The starting design was a 125-residue nanobody that sat against the strands of a HicB family protein, holding them between its CDR2 and CDR3 loops. Every structure and outcome here was computed, and none was checked by experiment. Positions are numbered sequentially along each chain, not by an antibody scheme.

Target: MKTFTFKAVVEKDDGKWVAYVAELRDKGGATWGDTREEAIRNLEEVIRLLLEDMEECGELNLFEEKLRKKGVKISLEPFISVTV

Starting design: DVQLVESGGGSVQAGGSLRLSCAASGKIRRIVAMGWFRQAPGKEREGVAAGDTRVGSTYYADSVKGRFTVSLDNAENTVYLQMNSLKPEDTALYYCAAEVQIGLSILDPDDWDYWGQGTQVTVSS

Structure prediction before any mutation:
């Protein structure tokens, strides 16, 4: 069981809130919601699904190491934390 | 490598309803959103509605809010557009689309990767 913490970027677009994680943007780590809070909750689920897929493919440990080499930190809000 | 096939278009009187369907096949694993765009004669293609395939978030153009409903059936890889209270201004060629990466503007056609052939919707007064 591993917990990942990412900085969520949340931006308003024409009455909706788009949320994404930069480290996972190119893997579909983005979504939207009707409110800022909903967009963040939806993003947490999207990121969980992505991390679960990496774990099933045996790639999660390599991704974690890539994050550590880039100096990505676990820190406090506004961040999402996902346990897989 | 992704194929999108629309159906359900046709002609209807103003105030009527139609339901469009779009089935995705092929290498669909990377699709993160499906949606609908439309193009009337002499106008540019515009976004209508979209849904995130993973969490079910939906988005609508202002012109269709409250009248149209997008829904997804992930088991069948199919997106639907229920169109109620149709107006002559809704007359257009309706395209199904899919994308693998969500942009900052949800209904920007330049961000959508795969497109169907289109199905005609005609609303008479």

Binder residues A33, A50, D52, S57, Y59, I102 and I106 surrounded the target's W32. In CDR2, R54 hydrogen-bonded to the backbone of target G28 and A30, while V55 rested on the helix carrying N42, E45 and V46. CDR3 stretched from the target's R25 across to its D13, and in CDR1, R29 formed a salt bridge with target D53. Each mutant was made from the running best and compared with it.

The first mutant changed D to Y at position 52 and I to R at position 106. D52 had hydrogen-bonded to target T31 and leaned on W32, while I106 had lain against target K16, V18 and W32. The result was a large predicted loss, with no reliable binding pose. A bulky ring at 52 or a positive charge beside the target's K16 could each have been responsible.

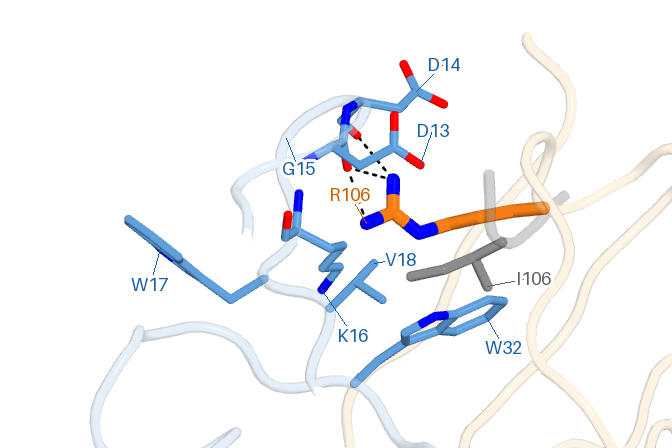
I to R at position 106 near target K16, V18 and W32, with the old side chain in gray, the new one in orange and target residues in blue. Here and below, any dashes link polar atoms that lie close in one sampled model; the discussion ignores those that don't recur across predictions.

The second mutant combined R to Y at position 29, D to N at position 52, Y to S at position 59 and S to G at position 105. R29 and D52 had bonded to target D53 and T31, Y59 had bonded to D14 while covering K16 and W32, and S105 had grazed D13. The calculation strongly disfavored the set and could not place the nanobody with confidence. Several interactions were put at risk together, so no one replacement could be blamed.

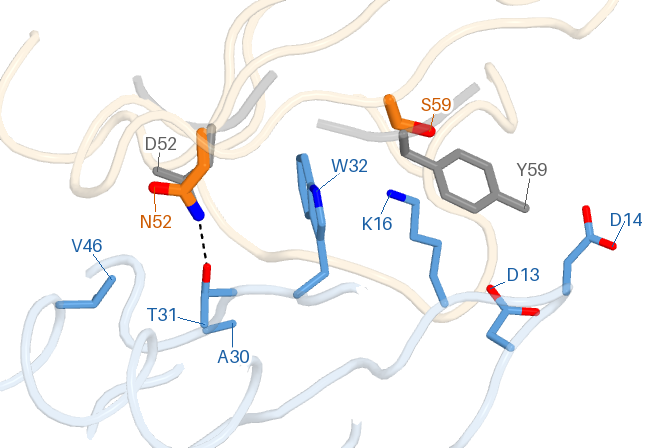
D to N at position 52 and Y to S at position 59, with target D14, K16, T31 and W32.

Next came A to R at position 50, where the alanine's methyl group had met the target's W32. This mutant was expected to be a much weaker binder, and it had no dependable pose. A long, charged side chain probably could not fit so close to the tryptophan ring.

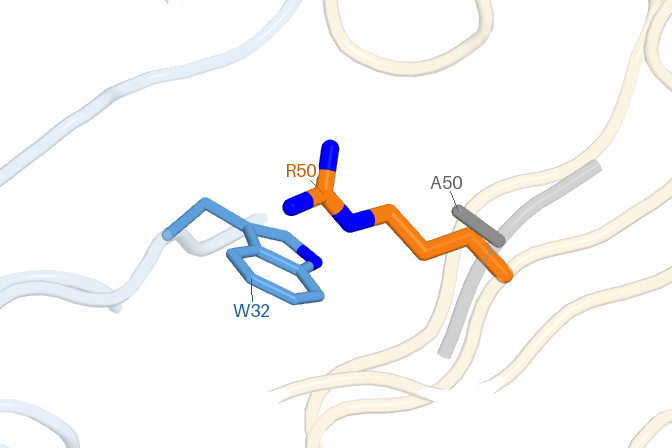
A to R at position 50, beside target W32.

Another mutant paired D to T at position 52 with T to V at position 58. D52 had contacted target T31 and W32, and the backbone of T58 had hydrogen-bonded to K16 and W32. The pair was predicted to be very harmful, leaving the binding mode uncertain. Threonine may have been too short to reproduce the aspartate's bond, though an effect of the valine could not be excluded.

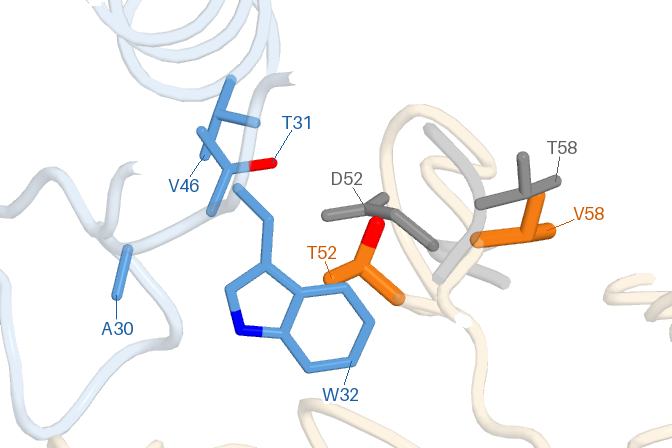
D to T at position 52 and T to V at position 58, with target A30, T31 and W32.

A to F at position 50 was then tried with S to V at position 105. The alanine had rested on target W32, and the serine had only brushed D13. The outcome was a predicted loss. F50 made scant contact with W32, V105 stayed at the fringe of D13, and binder Y59 and L104 lost their contacts with W32 and E11, respectively. The phenyl ring may have pushed the surfaces apart, although it was not tested alone.

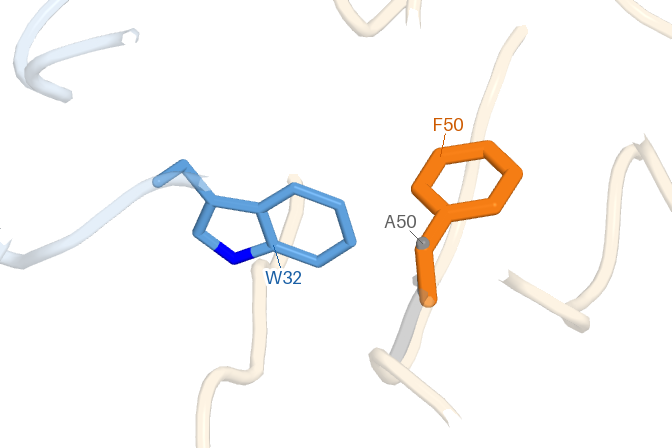
A to F at position 50, beside target W32.

The following mutant carried R to K at position 54 and G to N at position 103. R54 had bonded to the backbone of target G28 and A30 and lain along V46, while G103 had skimmed V18 and R25. It was heavily disfavored by the calculation, and no convincing complex emerged. Lysine keeps the charge but lacks arginine's broad array of hydrogen-bond donors, and asparagine adds bulk where there was no side chain. Either might have mattered.

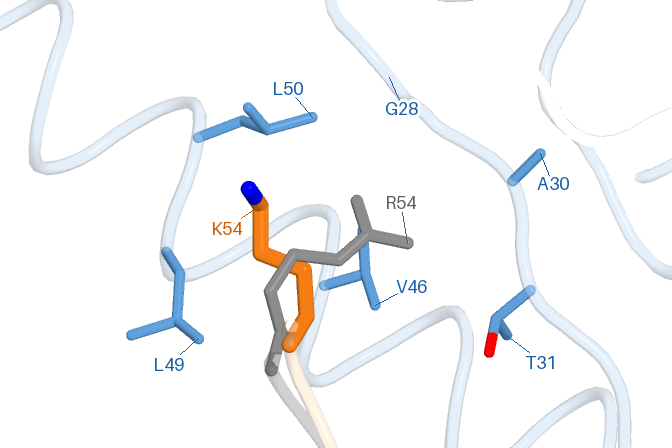
R to K at position 54, with target G28, A30 and V46.

Four replacements followed together: A to P at position 33, A to S at position 50, G to S at position 51 and T to D at position 58. Both alanines had touched target W32, G51 had been marginally in reach of it, and T58 had made backbone bonds to K16 and W32. A large loss was predicted. P33 and S50 still met W32 and S51 stayed peripheral, but D58 kept only the bond to K16. Binder V55 also left target V46, Y59 left W32, and D62 was no longer near the like-charged D14. This suggested that CDR2 as a whole had shifted.

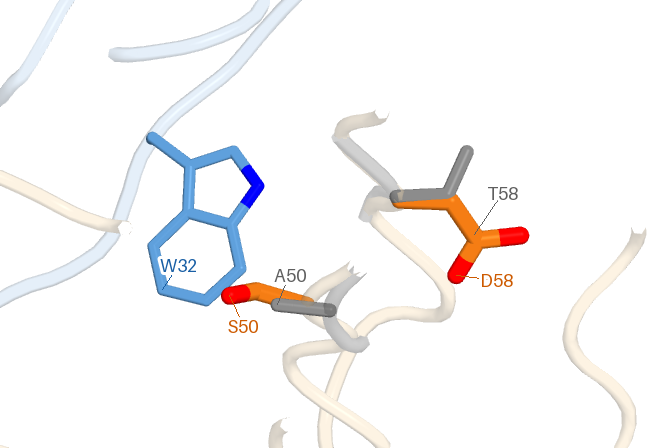
T to D at position 58 and A to S at position 50, with target W32.

A to D at position 33 was tested alone, at a CDR1 site that had nestled against the target's W32. The replacement was predicted to be harmful. D33 hardly reached the tryptophan, probably because a carboxylate is costly to shield from water beside a largely nonpolar ring.

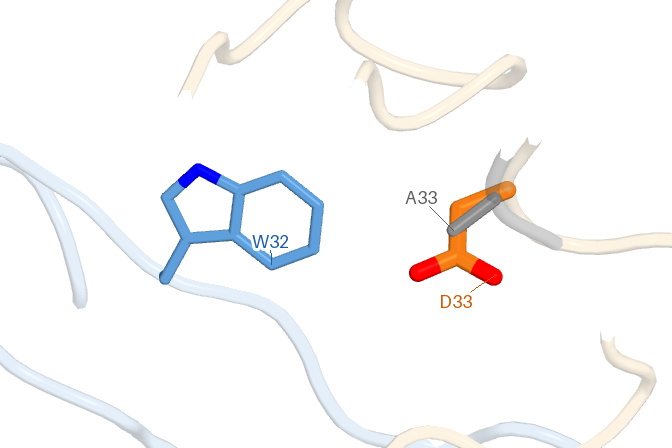
A to D at position 33, beside target W32.

In CDR3, S to R at position 105 replaced a residue that had made only glancing contact with target D13. This brought a predicted gain, and the mutant became the running best. R105 settled against D13. Its greater reach and complementary charge plausibly suited this acidic edge of the target, although no salt bridge was seen.

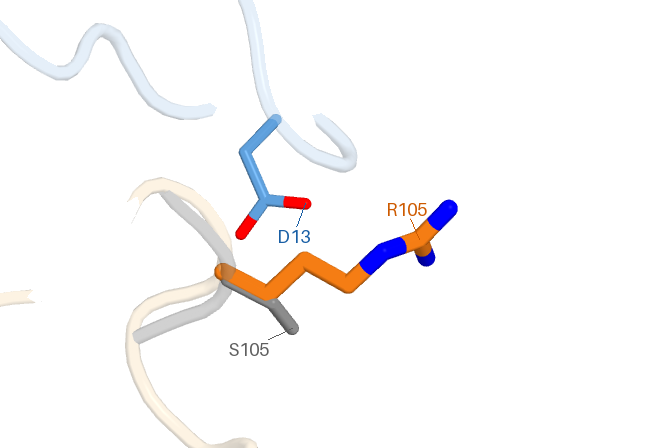
S to R at position 105, beside target D13.

The next mutant combined S to E at position 57, Y to H at position 59, G to A at position 103 and L to W at position 104. S57 had hydrogen-bonded to target N42 and the W32 backbone, and Y59 had contacted D14, K16 and W32. G103 had lain just within reach of V18 and R25, and L104 against E11 and Y20. Predicted binding was far weaker, with no trustworthy pose. Three of the replacements added bulk, so crowding was a possible cause.

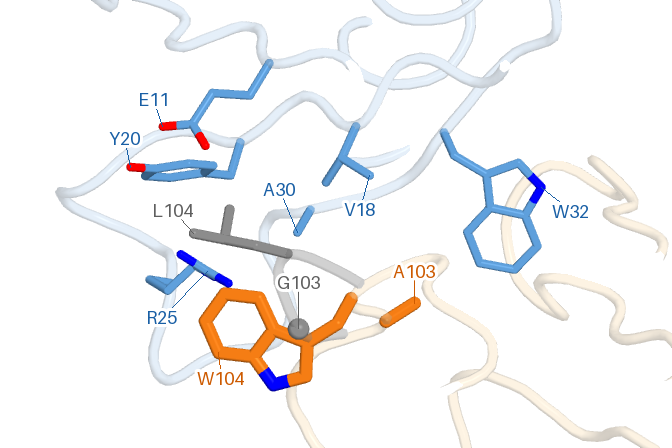
L to W at position 104 and G to A at position 103, laid onto the earlier design's pose, with target E11, V18, Y20 and R25.

I to L at position 106 altered the side chain lying on target K16, V18 and W32, at a residue whose backbone bonded to D13. It was predicted to be harmless but no improvement, and was not carried forward. L106 kept all those contacts, although binder R105 slipped off D13. The patch apparently accepted either shape of this hydrophobic side chain.

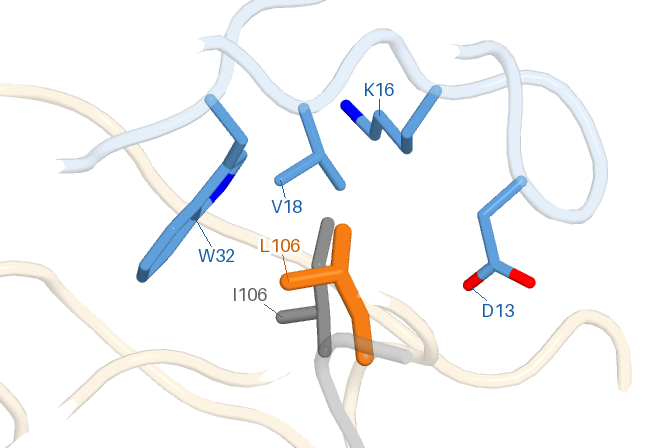
I to L at position 106, with target D13, K16, V18 and W32.

G to P at position 103 changed a residue that had only lightly met target V18 and R25. The calculation gave a large loss. P103 had no consistent contact with the target, and binder Q101, L104 and R105 came away from R25, E11 and D13, respectively. Damage on both sides suggested that the loop needed a backbone shape open to glycine but closed to proline.

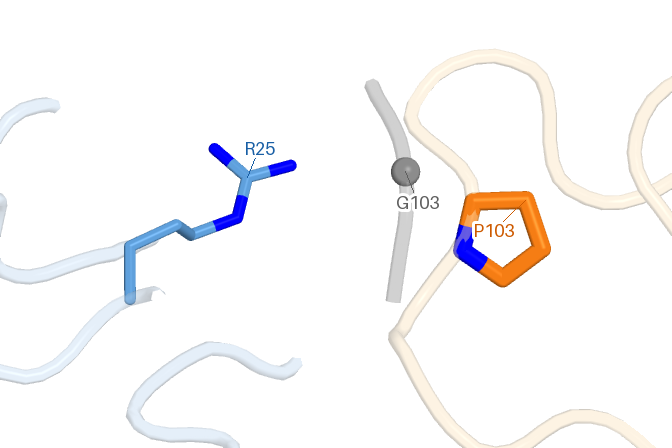
G to P at position 103, near target R25.

S to D at position 57 was then paired with I to V at position 106. The serine had bonded to target N42 and the W32 backbone, and the isoleucine had covered K16, V18 and W32. This mutant was expected to bind much more weakly and could not be positioned reliably. Aspartate cannot donate a hydrogen bond as a serine hydroxyl can, and valine covers less surface, but the two effects could not be separated.

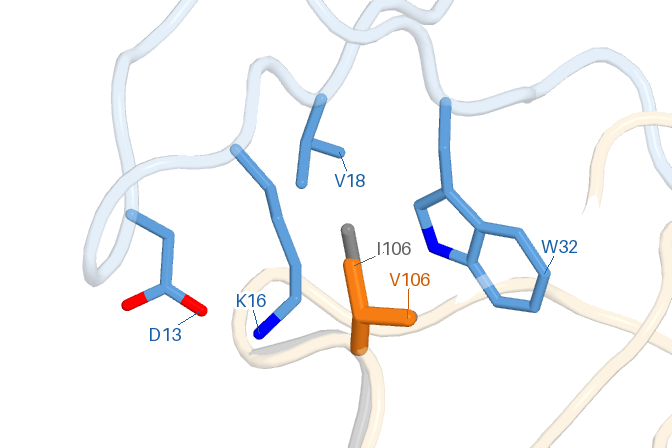
I to V at position 106, with target D13, K16, V18 and W32.

One mutant reworked CDR3 with V to E at position 100, Q to I at position 101, L to P at position 104 and I to L at position 106. V100 had grazed target G28, Q101 had rested on R25, L104 on E11 and Y20, and I106 on K16, V18 and W32. The calculation favored the combination, and all four entered the running best. E100 stayed at the edge of G28, I101 lay against D26, P104 lightly touched E11, D13, V18 and R25, and L106 kept the isoleucine's contacts. Proline may have steadied the loop, but the contacts did not explain the gain. Since L106 alone had been neutral, the other replacements probably contributed.

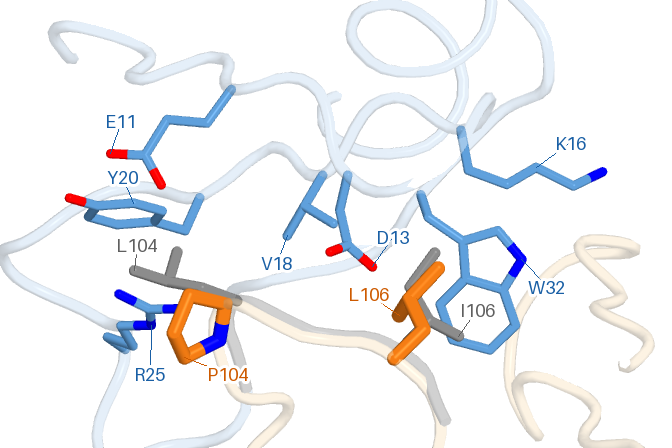
I to L at position 106 and L to P at position 104, with target E11, V18, Y20, R25 and W32.

R to Y at position 105 exchanged the side chain resting on target D13. A weaker binder was predicted. Y105 made only faint contact with D13, consistent with this spot preferring a flexible, positive side chain to bulk alone.

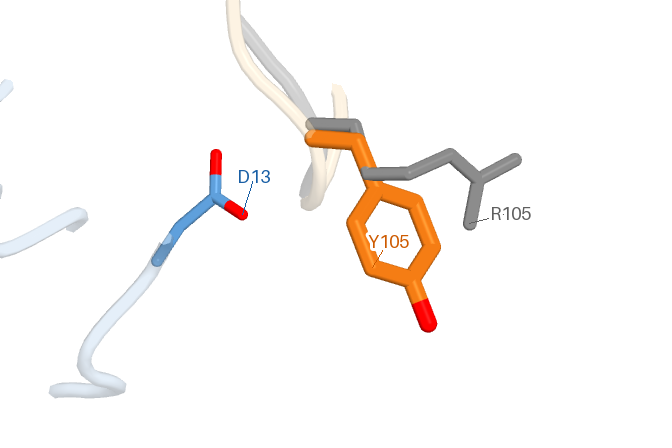
R to Y at position 105, beside target D13.

R to L at position 30 came with E to H at position 100. The old residues had been at the margins of target D26 and G28, respectively. Together the replacements were predicted to be very harmful. L30 made no lasting contact, H100 remained marginal, and binder R29 lost its salt bridge to target D53, although Y59 gained a bond to the D14 backbone. Removing the two charges may have rearranged CDR1.

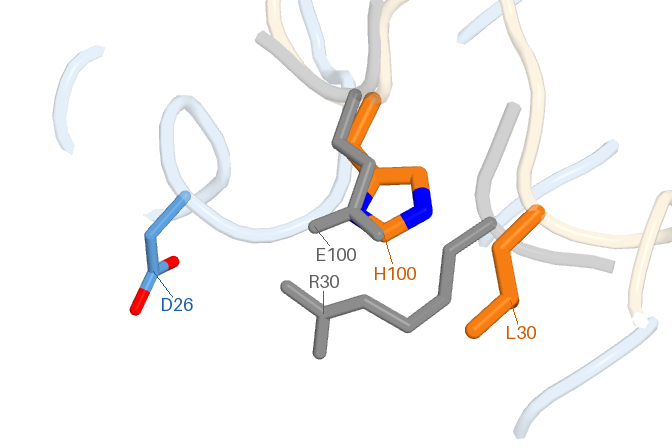
E to H at position 100 and R to L at position 30, with target D26.

Back in CDR2, a mutant joined D to G at position 52 with Y to D at position 59. D52 had bonded to target T31 and Y59 to D14, and both had touched W32. The predicted loss was large, and the pose was unresolved. Glycine removed the side chain that reached T31, while aspartate put a negative charge near the target's D14, so either could have contributed.

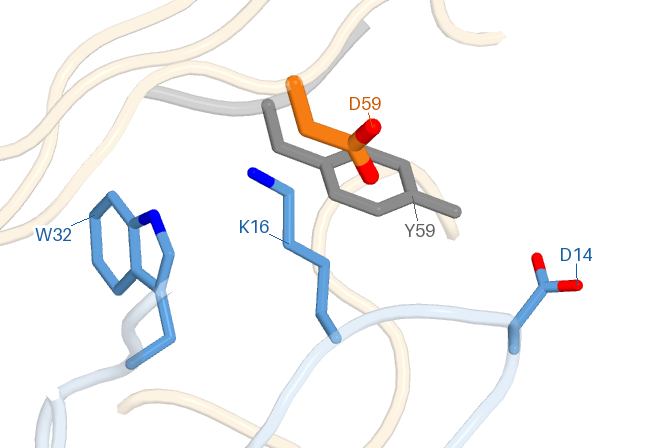
Y to D at position 59, with target D14, K16 and W32.

E to Q at position 99 removed a charge from a CDR3 residue that had no regular contact with the target. Predicted binding was essentially unchanged, and E99 was retained. Q99 also stayed clear of the target, so the charge seemed to matter little.

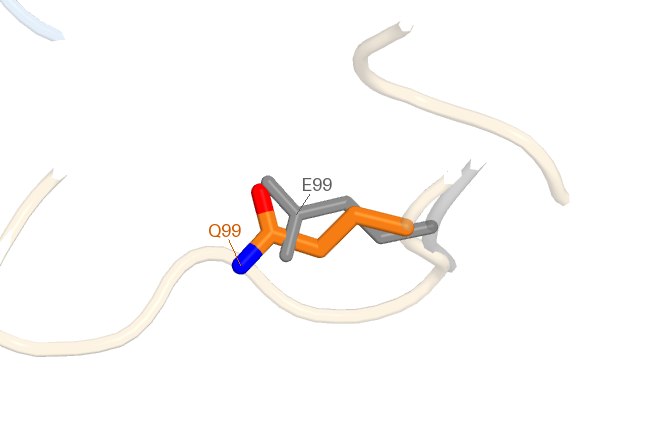
E to Q at position 99, with no target residue close enough to be drawn.

Y to V at position 59 was combined with D to E at position 110. Y59 had bonded to target D14 and covered K16 and W32, whereas D110 had stood away from the interface. The pair was predicted to be helpful and became the running best. V59 gave up the hydrogen bond but still lay on K16 and W32, and E110 remained out of contact. A compact nonpolar side chain evidently sufficed at 59, though the gain could not be assigned to either replacement.

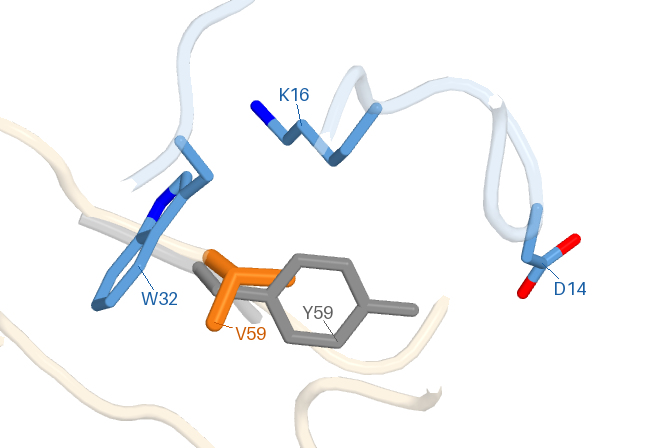
Y to V at position 59, with target D14, K16 and W32.

That mutant was the best overall, with a confidently modelled interface, and was expected to be a much stronger binder than the starting design. It carried V59, E100, I101, P104, R105, L106 and E110.

Final design: DVQLVESGGGSVQAGGSLRLSCAASGKIRRIVAMGWFRQAPGKEREGVAAGDTRVGSTVYADSVKGRFTVSLDNAENTVYLQMNSLKPEDTALYYCAAEEIIGPRLLDPEDWDYWGQGTQVTVSS

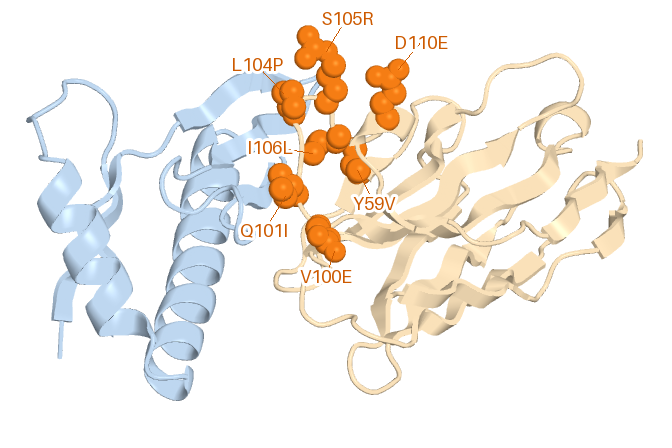
The whole final complex, with the target in pale blue, the binder in pale orange and side chains that differ from the start as orange spheres.

Overall, the predictions favored a binder that enclosed the target's W32 with compact side chains and anchored itself with hydrogen bonds to the neighboring backbone. In CDR2, the final interface rested on D52 bonding to target T31, R54 to G28 and A30, S57 to W32 and N42, and the T58 backbone to K16 and W32, with V55 against the helix. Every mutant that altered 52, 54, 57 or 58 was strongly disfavored, although each also carried other replacements. Nonpolar side chains suited the rest of the core: V59 over target K16 and W32, I102 over A30 and W32, and isoleucine or leucine at 106 over K16, V18 and W32.

The calculation also favored alanine at 33 and 50, glycine at 103 and arginine at 105 near target D13, even though none was among the main contacts of the final model. It disfavored aspartate at 33, large side chains at 50, proline at 103 and tyrosine at 105. Binder D62 still lay close to the like-charged target D14, a possible repulsion that no mutant tested directly.